Student: A phenylalanine sits beside lysines on one helix of our target, a SiaB family protein kinase from Bacteroidota. What suits such a site?

The target sequence is: MEQNNKFNLVEYHFRSQHEVVVSYKGPFDKDAMNMIGNYIRGLISMNPQASKKVFKVFIELAQNIAQYSAEKNIIGEYVGAGVGSLVIVDYPEYYQVVTGNLIDNEDLGPVIDKCELINTLDKEGLRKLKREQLKQNDYERTGADIGLIQLAITSDNPLDIEVKPIDQKCSFFTIRVKINK

The starting 93-residue minibinder is: SEEEKEKKLLKELAKFLQFLYDVYKDDVKDETDAHELATDMSFFAKLFGFKVGKEDVEIDVDDENPYDWKVKLTVSKLKVYLTPDKMEYKIEN

Folding the sequences together gives this model.
């Protein structure tokens, strides 16, 4: 009988091991992005088109965690990259890329509104929205909005978001991106 | 040395940018797409600790032949040259 206050590695390993191809929790710094990116590139030989999309989705989600997570990697007084979780699951007909990170409650409404708008648009509408936002920003990437639009364009599926309140200031924001094989 | 550490980091960045290029090159159809690719590459250069401004990105797209785009990205001593067919780079001494 395993103890409740200990991390149960056996249960973790067997829960969904044959479907989970990447699992990472930590800061999304250059080392994490290199390591995970190289692993995803190794998947390309088996399903090149879908694995290419998995890489693109990973890049967009990782950028958002690195820049905008309310949880930061603190080294002394130095503030590092955003902290979050990433899981990539290999289902028979699709990959699912799932990320989660802490988000300030004051940022939550705008992100939800953007995701809902994105989910009403077809690919042409998404490309138009992205072009308008890029021009408005003078072709500089600012905020998470451009990345969210690109996620939908790349996946060609609706964004699936989930929000769990954590405390008065923060919620845990989860986004699932489905990529057809 | 600091110079050797920077050169090693630039080589690491170049390899990562090659991954990005290989994944995104077929999606670049016009000037807006070329700007997006350059922006993503600039973001990762910044993540590697380098400064990249607008003056470090040069984009050349012919209005009559938008599929024949060119991007030049400068990151410290690293010069990156992108076309629809290939990425080339050099690290200057």
């Amino acid at each position: 009988m395993e103890q409740n206050n200990k991390f149960n590695l056996v249960e973790y390993h067997f829960r969904s091991q044959h479907e989970v191809v990447v699992s990472y929790k930590g800061p999304f710094d250059k080392d994490a992005m290199n390591m995970i990116g190289n692993y995803i590139r190794g998947l390309i030989s088996m399903n090149p088109q879908a694995s290419k999309k998995v890489f693109k989705v990973f890049i967009e989600l990782a950028q958002n965690i690195a820049q905008y997570s309310a949880e930061k990697n603190i080294i002394g007084e130095y503030v590092g990259a955003g902290v979050g979780s990433l899981v990539i699951v290999d289902y028979p007909e699709y990959y699912q890329v799932v990320t989660g990170n802490l988000i300030d409650n004051e940022d939550l409404g705008p992100v939800i509104d953007k995701c809902e708008l994105i989910n009403t648009l077809d690919k042409e509408g998404l490309r138009k929205l992205k072009r308008e936002q890029l021009k408005q920003n003078d072709y500089e990437r600012t905020g998470a909005d451009i990345g969210l639009i690109q996620l939908a364009i790349t996946s060609d599926n609706p964004l699936d978001i989930e929000v769990k309140p954590i405390d008065q200031k923060c919620s845990f924001f989860t986004i699932r991106v489905k990529i057809n094989k | 040395s600091e110079e050797e550490k920077e050169k090693k980091l630039l080589k690491e960045l170049a390899k990562f940018l090659q991954f990005l290029y290989d994944v995104y090159k077929d999606d670049v159809k016009d000037e807006t797409d070329a700007h997006e690719l350059a922006t993503d590459m600039s973001f990762f250069a910044k993540l590697f600790g380098f400064k990249v401004g607008k003056e470090d990105v040069e984009i050349d797209v012919d209005d009559e032949n938008p599929y024949d785009w060119k991007v030049k990205l400068t990151v410290s001593k690293l010069k990156v040259y992108l076309t629809p067919d290939k990425m080339e780079y050099k690290i200057e001494n």

Tutor: Every structure and outcome here is computed, and none is measured. Each trial mutates the parent, the best binder so far, and only improvements carry forward.

Student: Is F48D enhancing, neutral or detrimental for affinity?

Tutor: Detrimental, in the prediction. Binder Phe48, in helix 2, rests against target Lys30. Aspartate keeps that contact and adds a salt bridge, but binder Leu9 loses touch with the same lysine. The charge pair may not repay the lost nonpolar surface.

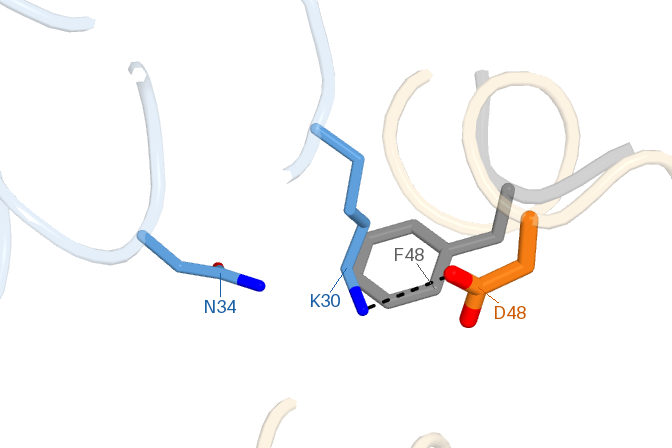
F48D near target Lys30 and Asn34, with the old side chain gray, the new one orange and target residues blue. Dashes in these pictures mark polar contacts in a single prediction; a bond that most other predictions lack is treated as absent in the text.

Student: Does T39W improve binding?

Tutor: No, predicted binding is neither better nor worse. Binder Thr39, in helix 2, hydrogen-bonds to the backbone of target Tyr139. Tryptophan gives up that bond while still touching target Arg141, so the bond seems dispensable.

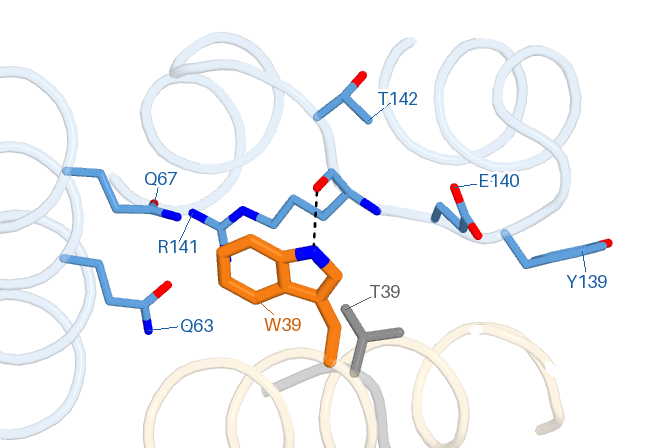
T39W beside target Tyr139 and Arg141.

Student: Which binds more tightly, D40S or the parent?

Tutor: Neither; the models look equivalent. Binder Asp40 pairs with target Arg141 but lies near the negative target Glu60. Serine, just grazing target Gln63, removes both attraction and repulsion, which may cancel.

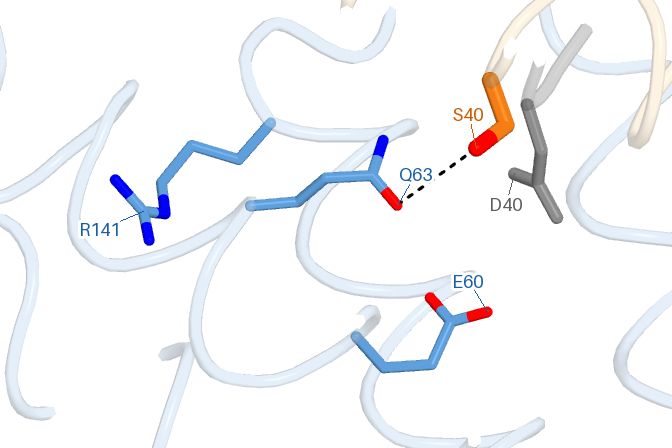
D40S with target Glu60, Gln63 and Arg141.

Student: Should L47W count as a gain in binding?

Tutor: No, it is predicted to lose binding. Binder Leu47, in helix 2, nestles against target Asp29, Lys30 and Met33. Tryptophan keeps the methionine but trades the others for target Gln63 and Ala66, perhaps because its ring needs more room.

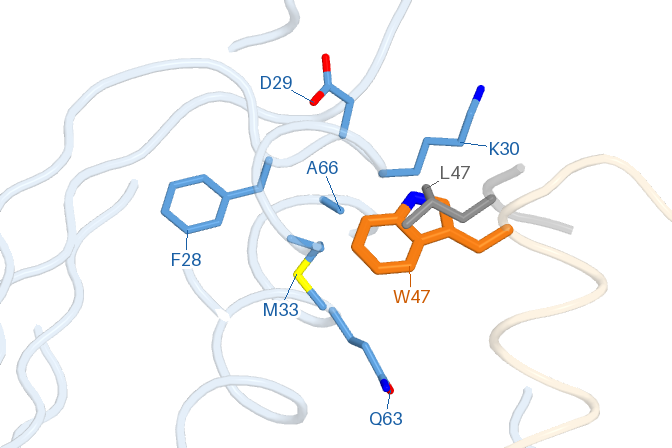
L47W among target Asp29, Lys30, Met33, Gln63 and Ala66.

Student: How would you classify D26T?

Tutor: Neutral, as modelled. Binder Asp26, in helix 1, forms a salt bridge with target Lys52, whereas threonine finds no lasting partner. Salt bridges often contribute little when water competes for them, which may apply here.

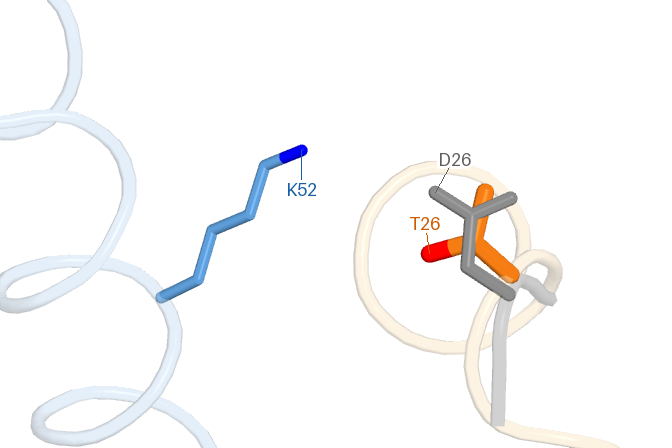
D26T near target Lys52.

Student: Is L47D an improvement?

Tutor: No, a predicted regression. Aspartate exchanges leucine's packing for a hydrogen bond to target Gln67. Binder Leu20 and Phe44 also come away from target Phe55 and Met33, respectively, suggesting that this charge unsettles the wider hydrophobic interface.

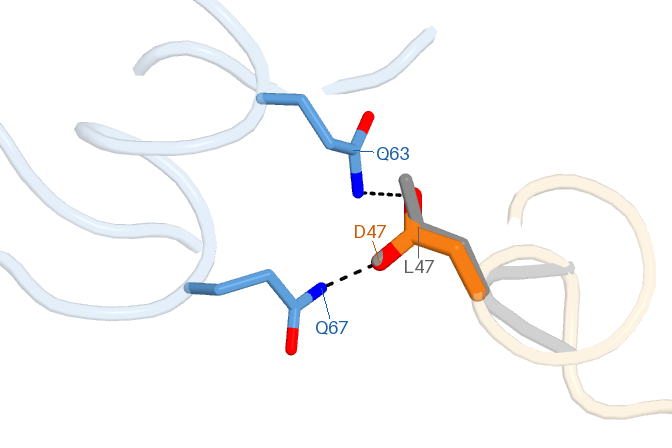
L47D near target Gln63 and Gln67, with the old binder overlaid on the new pose.

Student: Between T32Y and the parent, which holds tighter?

Tutor: They look equivalent in the prediction. Binder Thr32, in helix 2, leans on target Arg131. Tyrosine retains that, reaches target Tyr139 and hydrogen-bonds to target Lys135. Extra contacts don't automatically make a better design.

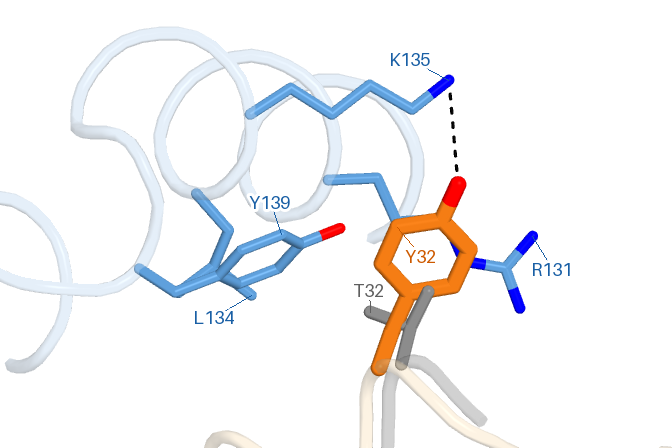
T32Y with target Arg131, Lys135 and Tyr139.

Student: Does F16T gain binding?

Tutor: No, the computed effect is neutral. Binder Phe16, in helix 1, lies against target Asn34, and threonine hydrogen-bonds to it instead. One modest interaction apparently substitutes for another.

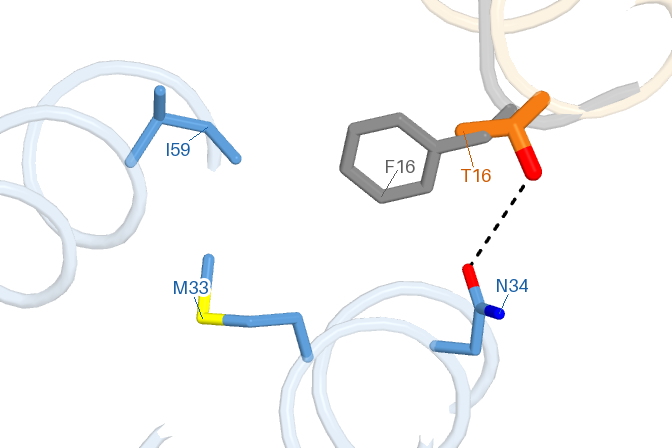
F16T beside target Met33, Asn34 and Ile59.

Student: Is L47Y helpful, neutral or harmful?

Tutor: Harmful to predicted affinity. Of leucine's partners, tyrosine retains only target Met33, and the binder shifts. Salt bridges form elsewhere, but binder Leu20 leaves target Phe55, so the ring may be disturbing the overall fit.

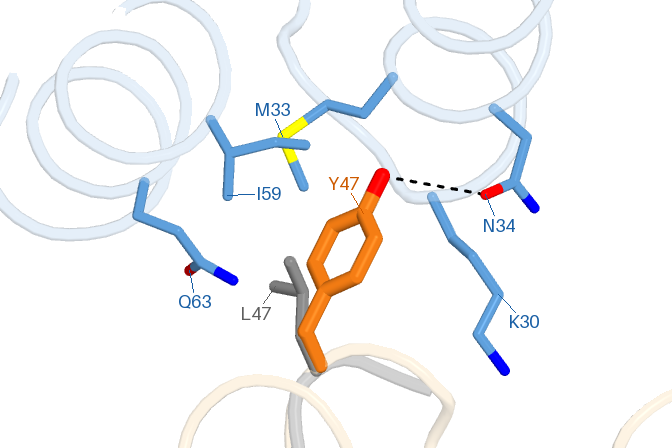
L47Y near target Lys30 and Met33, with the old binder overlaid on the new pose.

Student: Does F19Y bind better?

Tutor: Neither better nor worse, computationally. Either ring at this helix 1 position sits against target Arg41 and Phe55, so the added hydroxyl seems to matter little.

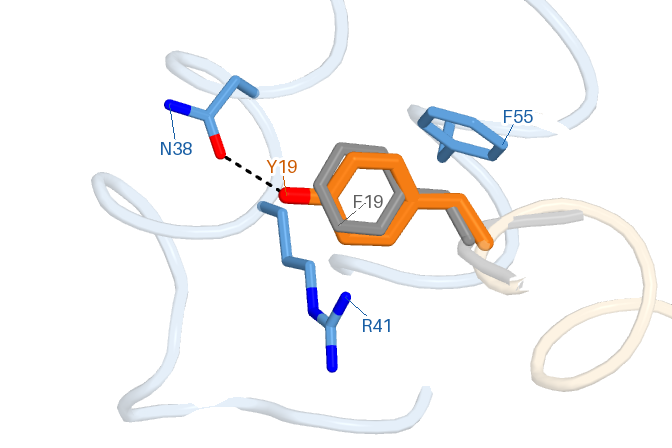
F19Y with target Asn38, Arg41 and Phe55.

Student: Compare L47A with the parent. Which is tighter?

Tutor: The parent is predicted to be. Alanine touches target Gln63 in place of leucine's partners, the pose moves, and binder Val23 loses target Phe55. In this parent, leucine may help keep the binder seated.

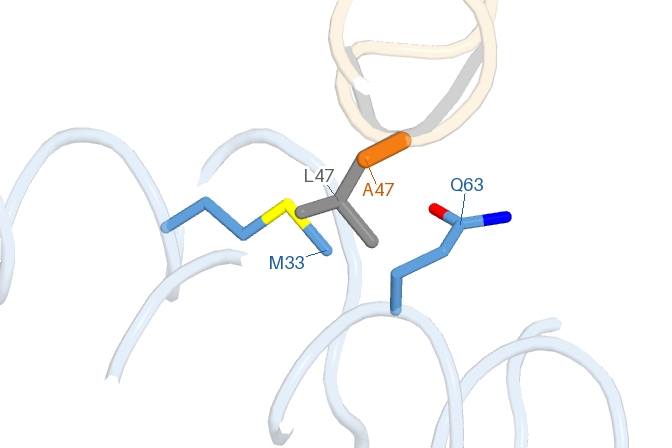
L47A near target Met33 and Gln63, with the old binder overlaid on the new pose.

Student: Is E36N a gain-of-binding mutation?

Tutor: Yes, it gains predicted binding and becomes the parent. Binder Glu36, in helix 2, pairs with target Lys130 but sits close to target Glu60. Neutral asparagine rests against target Gln150, while Asp30 in a binder loop gains a salt bridge to target Arg127. Relieving the repulsion plausibly outweighs the lost pairing.

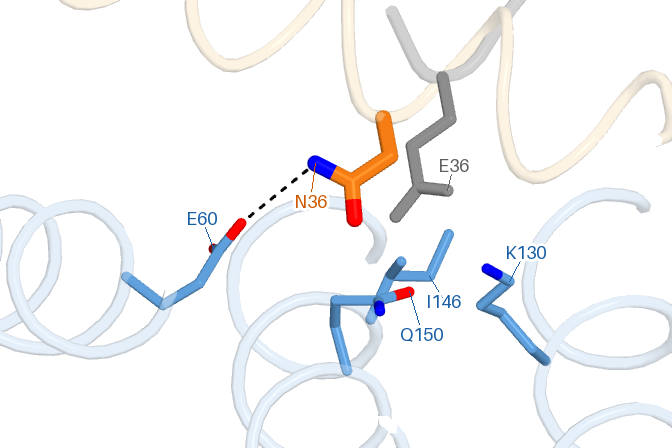
E36N among target Glu60, Lys130 and Gln150.

Student: On this parent, how would you classify L47A?

Tutor: Detrimental, by the prediction. Leucine covers target Asp29, Lys30 and Met33, while alanine only brushes the lysine. A new contact between binder Lys54 and target Tyr139 apparently doesn't compensate.

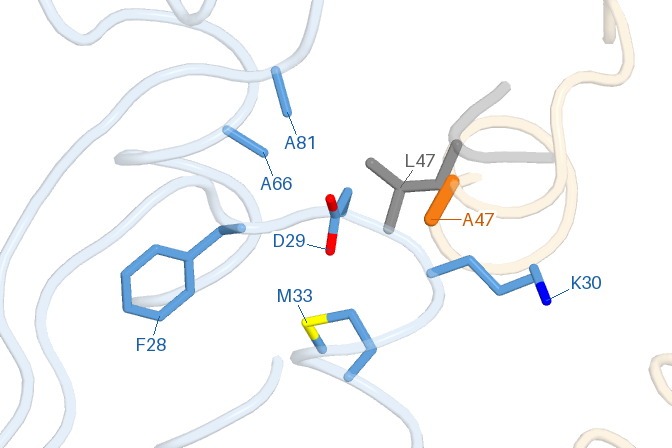
L47A beside target Asp29, Lys30 and Met33.

Student: Does D33L represent an improvement?

Tutor: No, a large predicted regression. In this parent, binder Asp33 in helix 2 forms a salt bridge with target Arg127, and leucine makes no stable contact. Polar contacts appear elsewhere without rescuing it, suggesting that this particular charge pair matters.

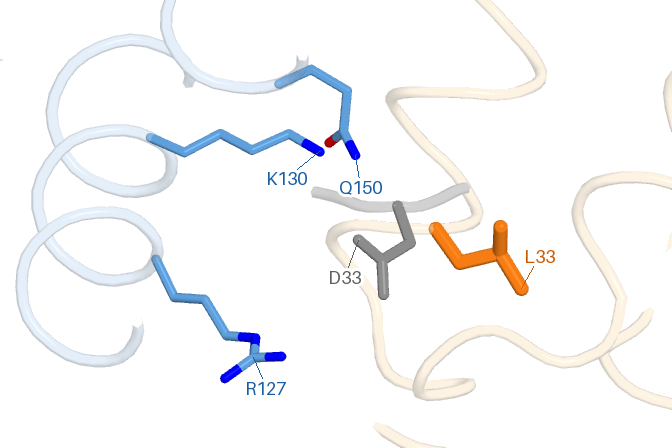
D33L near target Arg127 and Lys130.

Student: Which binds more tightly, V23D or the parent?

Tutor: The parent, by a wide predicted margin. Binder Val23, in helix 1, presses against target Phe55. Aspartate loses that contact and has only a backbone hydrogen bond to target Lys52. A carboxylate probably sheds water at too high a cost beside the aromatic ring.

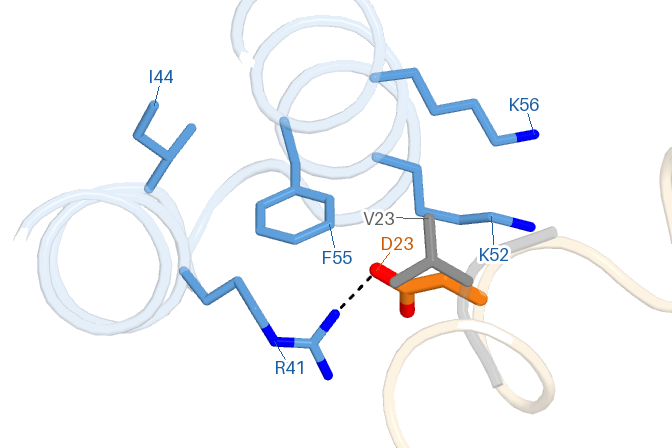
V23D with target Lys52, Phe55 and Lys56.

Student: Should F16W be considered a gain?

Tutor: Yes, it gains binding in the model and joins E36N in the parent. Phenylalanine touches only target Asn34. Tryptophan hydrogen-bonds to that residue and spreads across target Gly37, Asn38, Arg41 and Phe55. Glycine's lack of a side chain likely leaves room for the broad indole.

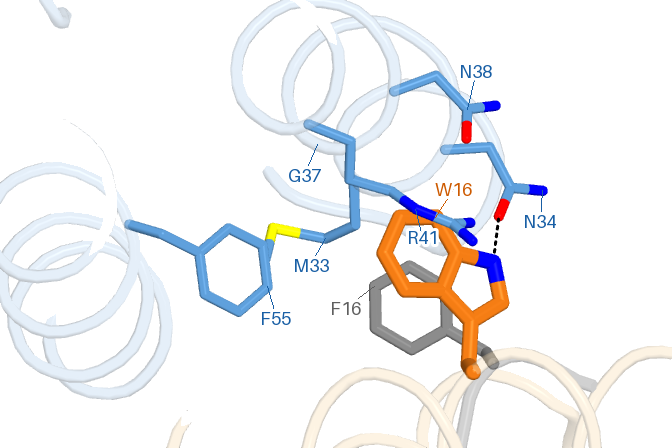
F16W among target Asn34, Gly37, Asn38, Arg41 and Phe55.

Student: With both in place, is L47A enhancing, neutral or detrimental?

Tutor: Enhancing, as predicted here, and it carries forward. Leucine's packing gives way to a hydrogen bond between the backbones of binder Ala47 and target Lys30, while binder Phe43 picks up target Met33 and Ala62. This parent differs from the previous one only by F16W, so perhaps tryptophan anchors the binder well enough for a small residue to settle closer.

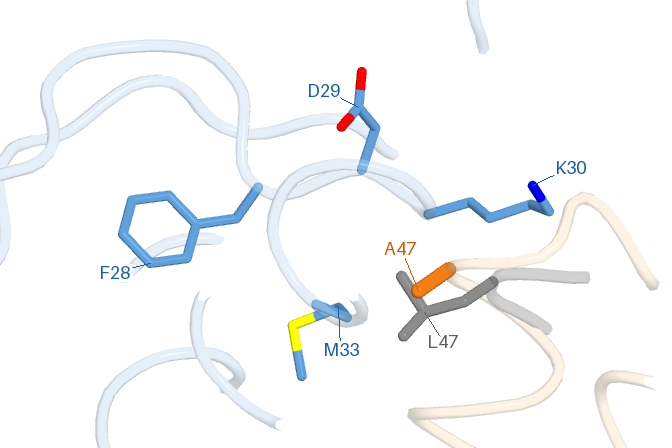
L47A with target Phe28, Asp29, Lys30 and Met33.

Student: Does W16L improve on that parent?

Tutor: No, predicted binding falls sharply. Leucine scarcely reaches target Asn34, losing the indole's hydrogen bond and broad packing. The backbone bond from binder Ala47 to target Lys30 also disappears, supporting the idea that these positions cooperate.

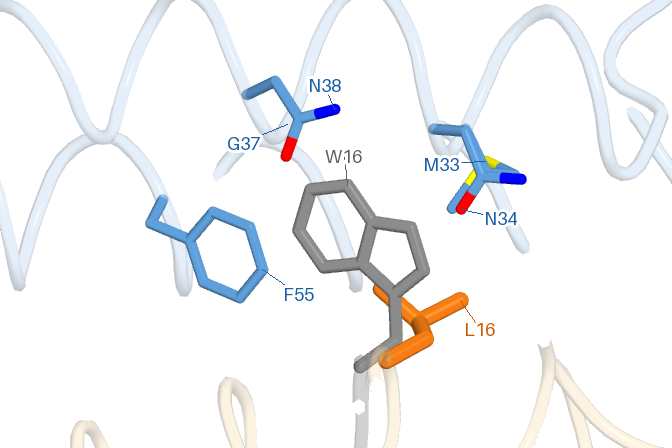
W16L beside target Asn34, Gly37, Asn38 and Phe55.

Student: Which design ranks highest overall?

Tutor: The one combining E36N, F16W and L47A, which is predicted to bind far better than the start, with a confidently modelled interface.

Its sequence is: SEEEKEKKLLKELAKWLQFLYDVYKDDVKDETDAHNLATDMSFFAKAFGFKVGKEDVEIDVDDENPYDWKVKLTVSKLKVYLTPDKMEYKIEN

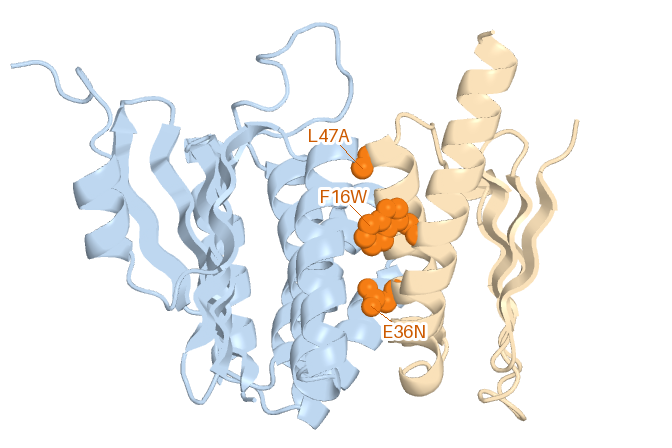
The final complex, with the target pale blue, the binder pale orange and the side chains from E36N, F16W and L47A as orange spheres.

Student: So what does this target want from a binder?

Tutor: The predictions favor a hydrophobic core with carefully placed charges around it. On binder helix 1, that means tryptophan at 16 over target Asn34, Gly37 and Phe55, either phenylalanine or tyrosine at 19, and nonpolar Leu20 and Val23. On helix 2, binder Phe43 and Phe44 cover target Met33, and binder Phe48 rests on target Lys30.

They also favor binder Asp33 facing target Arg127 and Lys130, and neutral Asn36, which hydrogen-bonds to target Glu60 in the final model. Binder position 47 depends on context: leucine fares best until Trp16 is present, and then alanine does better.

In the binder, the models argue against aspartate at 23, 47 or 48, glutamate at 36, leucine at 16 or 33 and, at least in the starting design, large rings at 47.